Side-chain replacements in a nanobody directed at a carrier domain

The target was a carrier domain-containing protein from Alteromonadaceae, possibly represented by a single domain. Its site combined helical surface with adjoining loops, and the binder was a 123-residue nanobody. Structures and outcomes alike came from computation, with no experimental measurement.

Target sequence: MSMRETLLSIIEQSFEELNDTREPGNLLSFHPEVALYGANSSLDSVDLVNLLLAIEERIEDELDISFTIANEKALSQKNSPFKTVKSLCDYLQIELAK

Starting nanobody: QVQLVETGGGLVQAGGSLRLSCAASGSLLNVENMGWFRQAPGKEREFVATIKWSDGSPYYADSVKGRFTISRDNGKNMVYLQMHSLKPEDTAIYYCAAILVFYDRDFQLLVYWGQGTQVTVSS

Numbering is sequential along each chain, without an antibody scheme. Target residues are identified as such; all others belong to the binder. Each design was built on, and compared with, the best design so far.

1. F102->H + F107->Y altered CDR3. F102 lay against target L75, while F107 touched target Y37, L48 and F82 and hydrogen-bonded through its backbone to target S80. The predicted binding outlook was strongly negative. H102 retained its contact, but Y107 kept only target Y37, from which E32 and Y103 disengaged. Added polarity may have suited this greasy patch poorly, although neither replacement was isolated.

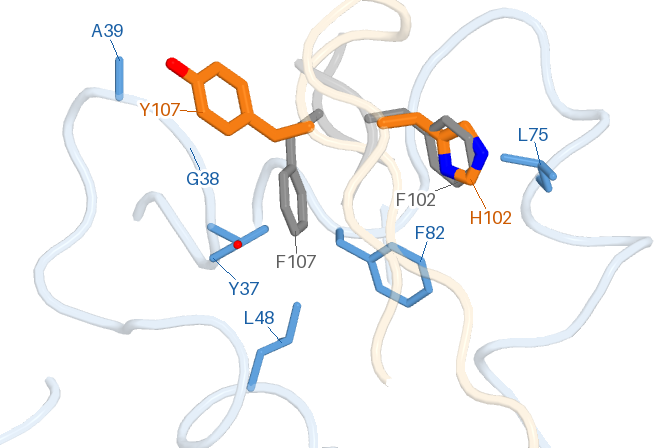
F107->Y and F102->H near target Y37, L48, L75 and F82, with old side chains gray, new ones orange and target residues blue. Here and below, any dashes link polar atoms that lie close in one sampled model; the text counts only contacts that most of the models share.

2. E32->D + L110->G shortened two side chains. E32, in CDR1, hydrogen-bonded to target Y37 and S45; L110, in CDR3, rested on target N71 and E72. The pair was a predicted gain for binding and was carried forward. D32 kept the bond to target S45, G110 only grazed the surface, and Y112 settled against target E72, although V111 lost its backbone bond to target A70. Removing leucine from a polar surface may have let the loop sit more comfortably.

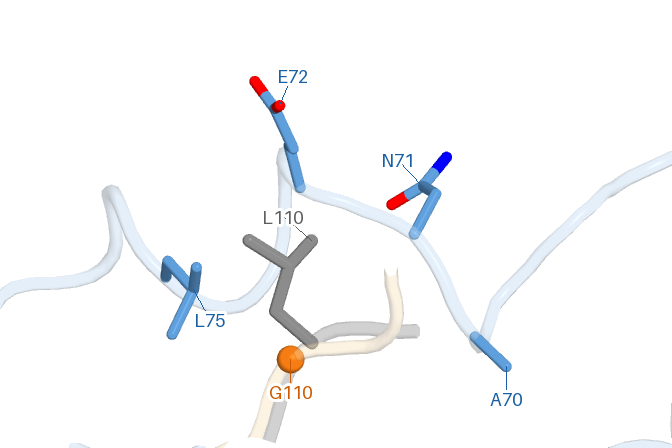
L110->G beside target A70, N71, E72 and L75.

3. D32->Y + F107->Y replaced the hydrogen-bonding partner of target S45 and a ring then lying on target Y37 and G38. With these replacements, predicted binding weakened sharply. The complex could not be modelled reliably, so crowding by the much larger Y32 remained a conjecture.

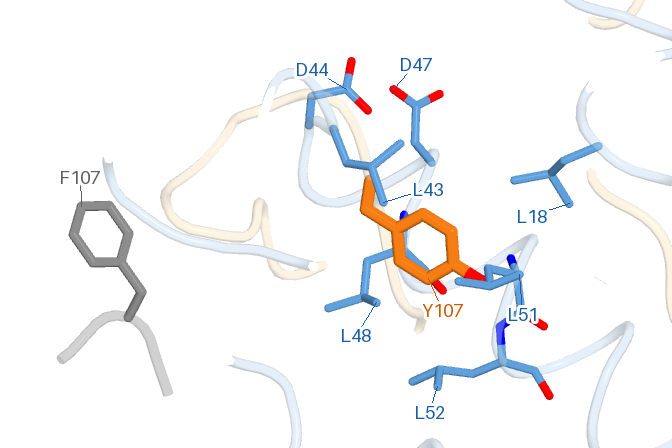
F107->Y laid onto the earlier design's pose, near target L43, D44, D47 and L48.

4. V101->S + V111->G removed CDR3 valines that touched target Y37 and A70, respectively. Once these were introduced, the nanobody was expected to bind far more weakly, and its placement became uncertain. Both replacements gave up nonpolar surface, and glycine may also have loosened the backbone.

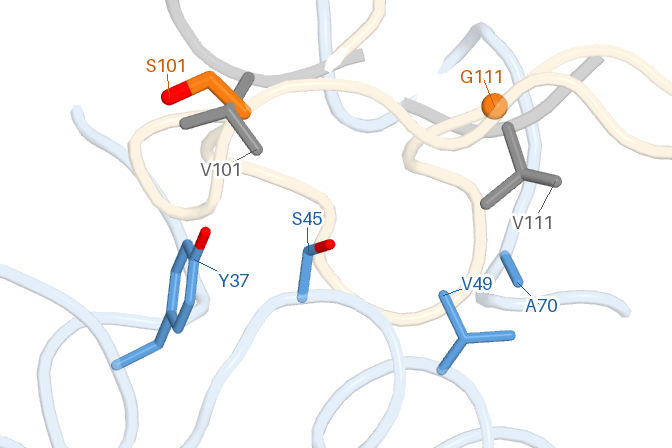
V111->G and V101->S laid onto the earlier design's pose, near target Y37, S45, V49 and A70.

5. D32->R + L109->I reversed the charge beside target S45 and reshaped a CDR3 leucine nestled among target S45, L48 and F82. The computed outlook was strongly negative, with no dependable pose. Arginine may have been too long, or isoleucine may have branched too near the backbone for this hollow.

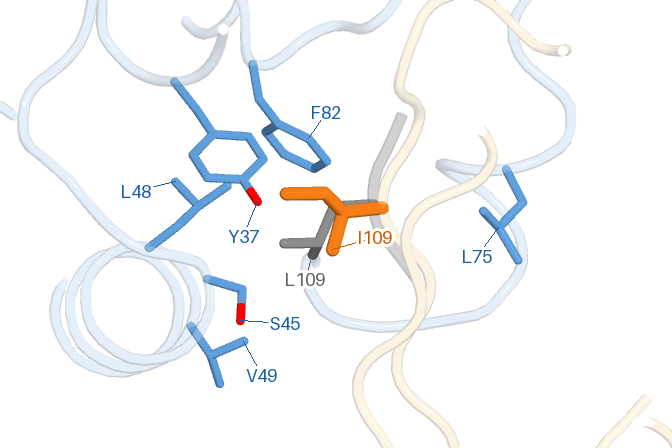
L109->I laid onto the earlier design's pose, near target S45, L48 and F82.

6. D106->T + L109->R changed a CDR3 aspartate salt-bridged to target K83 and the same leucine. The modelling indicated a large loss for binding and gave no convincing complex. Removing an ion pair and putting charge into a largely nonpolar hollow could each have been costly.

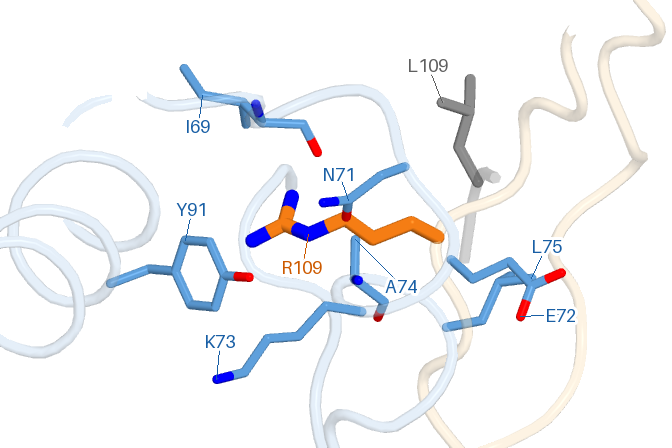
L109->R laid onto the earlier design's pose, near target N71, E72, A74 and L75.

7. Q108->T + V111->N involved a glutamine that touched target L75 and S80 and hydrogen-bonded to the backbone of target Q77, and the valine on target A70. With this pair, predicted binding fell steeply, and the pose was unresolved. Threonine probably lacked glutamine's reach, while asparagine made a nonpolar contact polar.

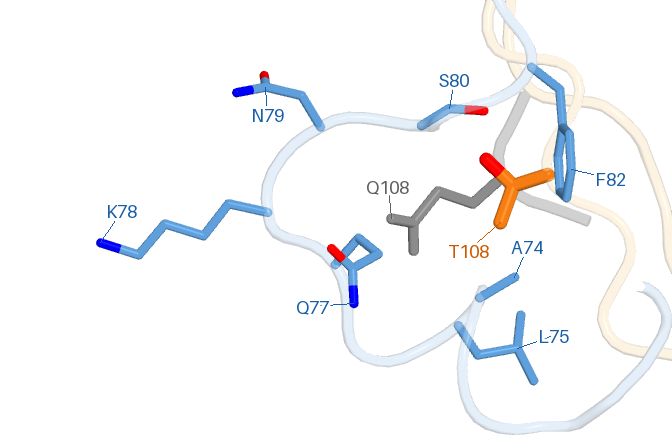
Q108->T laid onto the earlier design's pose, near target L75, Q77 and S80.

8. L109->S + Y112->W replaced the leucine against target S45, L48 and F82 and a tyrosine hydrogen-bonded to target E72. The nanobody became a much weaker binder in the prediction, without a trustworthy orientation. Serine would presumably leave the hollow unfilled, and tryptophan lacks tyrosine's hydroxyl.

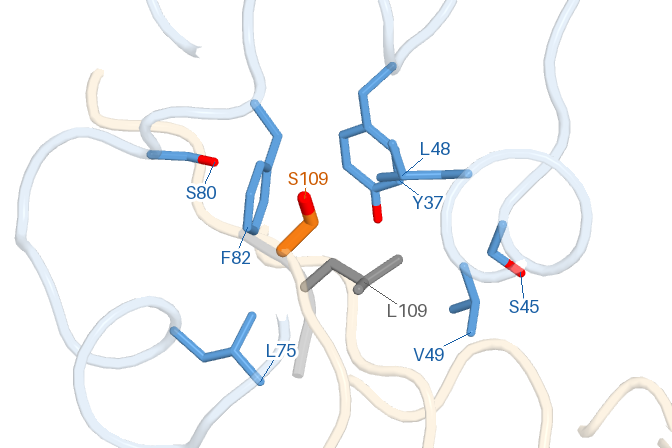
L109->S near target S45, L48 and F82.

9. L29->F + N33->H altered CDR1. L29 had no persistent target contact, whereas N33 hydrogen-bonded to target S45 and touched target V46. The predicted outlook was positive, and both replacements were retained. H33 stayed on target V46 without the hydrogen bond, F29 made no lasting contact, and V111 gained target V49. The histidine ring may have suited the valine, or F29 may have shaped the loop indirectly.

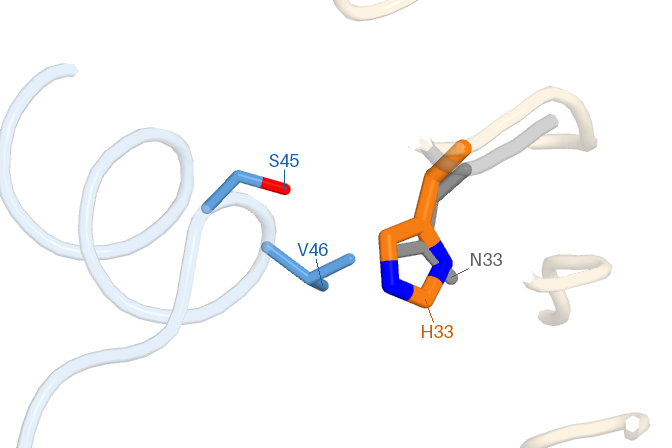
N33->H beside target S45 and V46.

10. V111->N + Y112->L changed the end of CDR3. V111 now touched target V49 and A70 and formed backbone hydrogen bonds with target N71 and E72; Y112 covered target E72 and L75. This was computed to be a large loss for binding. N111 retained only target V49, L112 had no stable contact, and W113 lost its bond to the backbone of target A70. Nonpolar packing here probably helped hold the two backbones together.

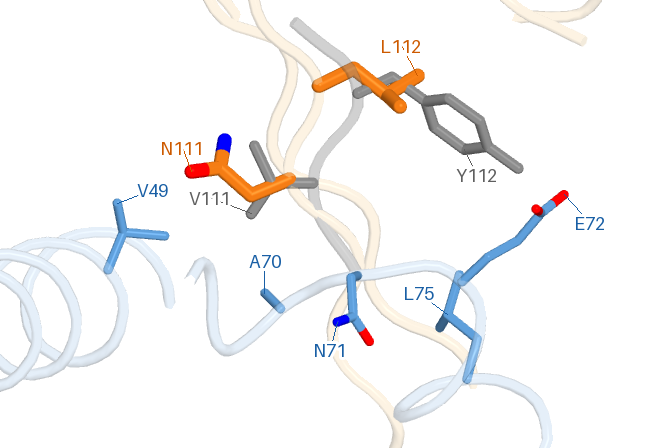
V111->N and Y112->L near target V49, A70, N71, E72 and L75.

11. Y103->T + Y112->F replaced a CDR3 tyrosine that touched and hydrogen-bonded to target Y37, and the tyrosine over target E72 and L75. With these, predicted binding held steady, and the best design so far was unchanged. T103 disengaged, while F112 preserved both contacts. Neither the Y103 ring nor the Y112 hydroxyl therefore seemed essential.

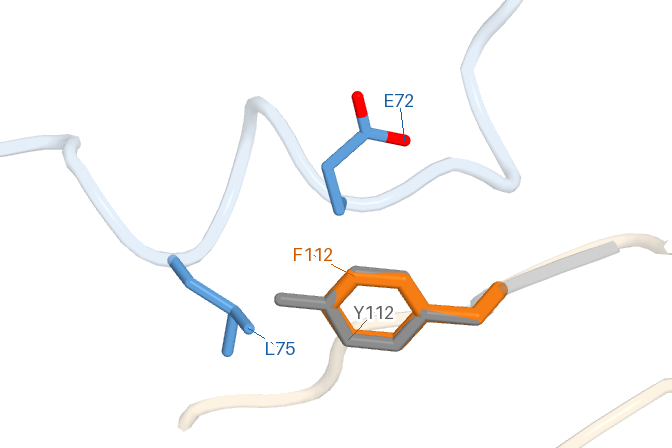
Y112->F beside target E72 and L75.

12. D106->S + G110->N replaced the partner of target K83 and the glycine skimming target N71 and L75. Once these were introduced, the nanobody was a weaker binder by prediction. S106 lost the salt bridge. N110 gained a hydrogen bond to target E72, but V111 lost its backbone bonds to target N71 and E72, suggesting that a side chain at 110 disturbed the pairing.

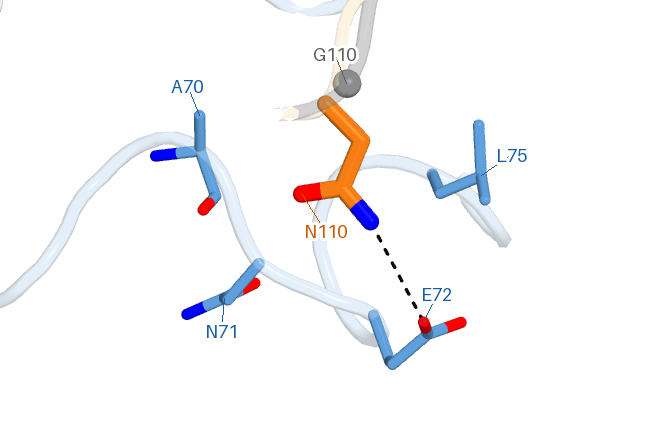
G110->N beside target A70, N71, E72 and L75.

13. T50->I + F102->Y changed a CDR2 threonine that brushed target V46 and the ring on target L75. The modelled outlook was negative. I50 packed against target V46, Y102 kept its contact, and H33 gained a hydrogen bond to target S45. These contacts did not explain the decline.

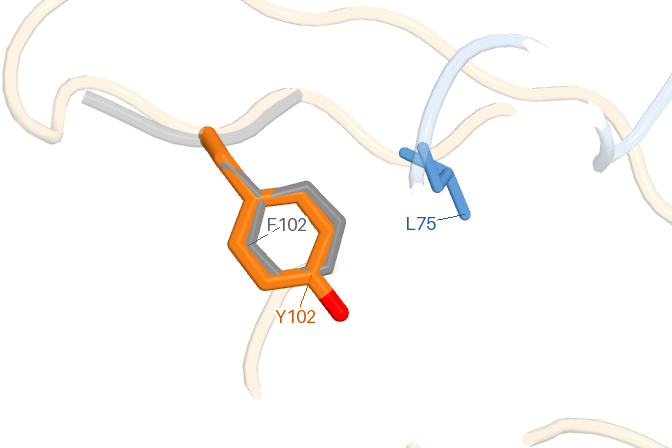
F102->Y beside target L75.

14. V101->F + D106->E enlarged residues contacting target Y37 and K83, respectively. The prediction was a loss for binding. E106 preserved the salt bridge and F101 additionally reached target S45, but F107 lost target L48 and F82. The extra bulk may have displaced that ring.

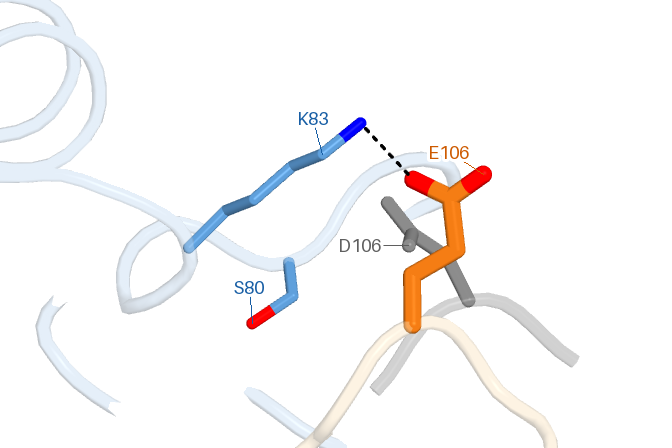
D106->E beside target S80 and K83.

15. H33->Y + L109->P replaced the histidine on target V46 and the leucine against target S45, L48 and F82. With these, expected binding weakened greatly, and no credible pose emerged. Proline may have distorted the loop while underfilling the hollow, though a contribution from tyrosine could not be excluded.

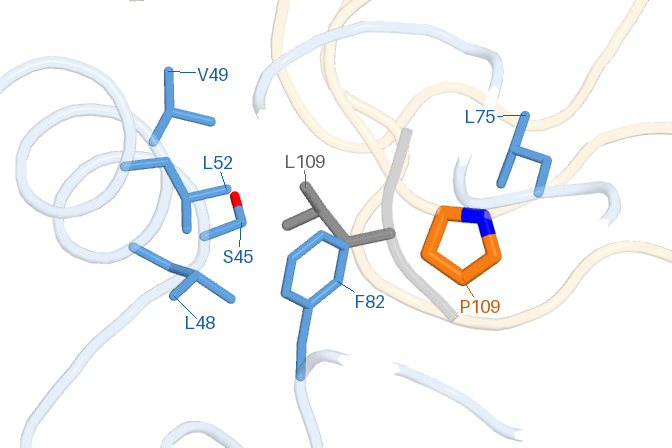
L109->P laid onto the earlier design's pose, near target S45, L48 and F82.

16. D32->E + V111->N lengthened the partner of target S45 and replaced the valine on target V49 and A70. The nanobody became a far weaker predicted binder, with no settled placement. Asparagine was the likelier cause, since E32 had been accommodated in the starting design and every design containing N111 fared badly.

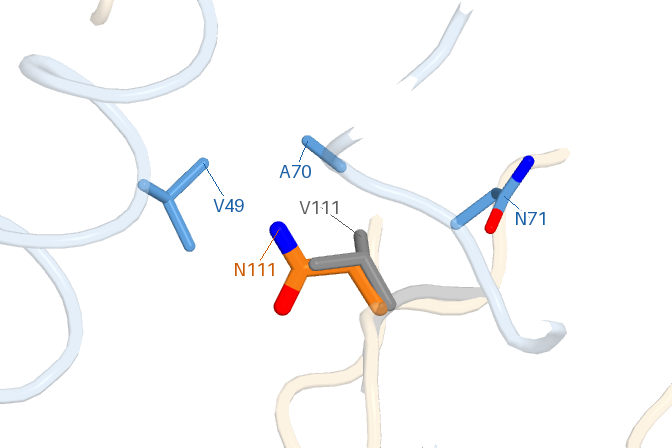
V111->N laid onto the earlier design's pose, near target V49, A70 and N71.

17. F107->G + G110->L removed the ring contacting target Y37, L48 and F82 and restored leucine where glycine skimmed target N71 and L75. The computed outlook was strongly negative. G107 scarcely reached target Y37 and lacked the backbone bond to target S80, while L110 met target N71 and E72. Lost aromatic packing and renewed bulk at 110 plausibly both contributed.

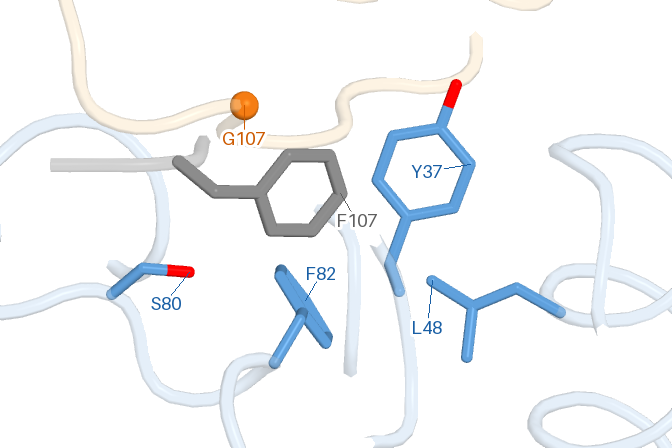
F107->G near target Y37, L48, S80 and F82.

18. L100->V + F107->Y changed a CDR3 leucine without lasting target contact and the ring against target Y37, L48 and F82. The pair was a predicted gain for binding and was adopted. Y107 lay along target Y37, G38 and A39, where exposed backbone might suit a more polar ring. Q108 gained a bond to the backbone of target A74 and L109 reached target Y37, which V101 and Y103 released. Given designs 1 and 3, the value of Y107 apparently depended on its context, perhaps including V100.

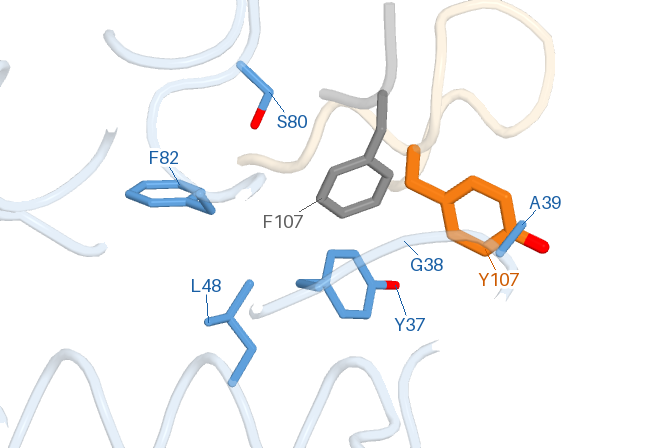
F107->Y near target Y37, G38, A39, L48 and F82.

19. H33->N + G110->L restored two starting residues, replacing the histidine on target V46 and the glycine near target N71 and L75. With these, predicted binding weakened severely. N33 regained its hydrogen bond to target S45 and L110 met target N71 and E72, but V111 lost target A70 and its backbone bond to target N71. As in design 12, a side chain at 110 seemed to hinder close approach.

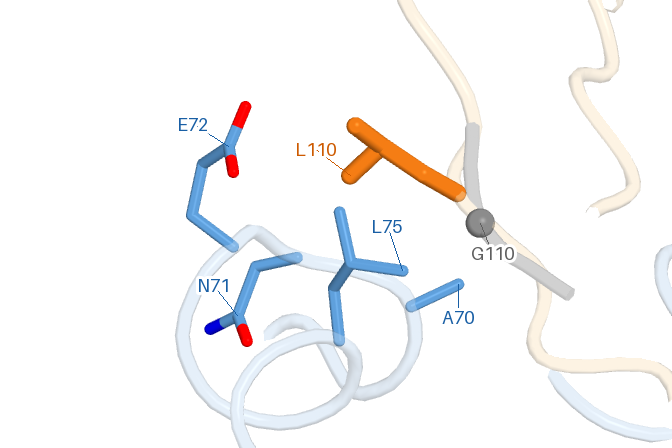
G110->L beside target A70, N71, E72 and L75.

Design 18 was the best overall, carrying L29->F + E32->D + N33->H + L100->V + F107->Y + L110->G. Its interface was modelled with confidence, and its predicted binding far exceeded that of the start.

Final nanobody: QVQLVETGGGLVQAGGSLRLSCAASGSLFNVDHMGWFRQAPGKEREFVATIKWSDGSPYYADSVKGRFTISRDNGKNMVYLQMHSLKPEDTAIYYCAAIVVFYDRDYQLGVYWGQGTQVTVSS

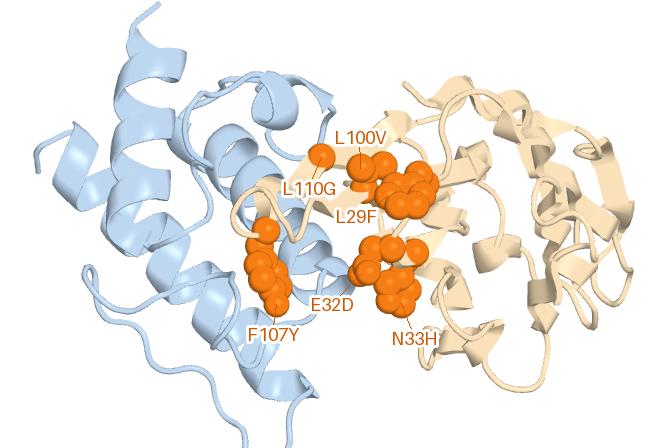
The final complex, with the target pale blue, the binder pale orange and side chains differing from the start as orange spheres.

Because replacements came in pairs, individual preferences remained inferences. The predictions favored a nonpolar CDR3 core: leucine at 109 against target L48 and F82, valine at 111 on target V49 and A70, and aromatic rings at 107 by target Y37 and at 112 over target E72 and L75. Glycine at 110 appeared to help the neighbouring backbone pair with target N71 and E72. Framework F37 and F47, with I99, covered target V46, V49 and L53, and F102 lay on target L75.

Around this core, the predictions favored aspartate at 106 for target K83, glutamine at 108 for the backbone of target A74 and Q77, aspartate at 32 for target S45, and histidine at 33 on target V46. They argued against replacing L109, putting asparagine or glycine at 111, removing the ring at 107 or 112, and adding bulk at 32 or 110, even where a replacement made new contacts of its own.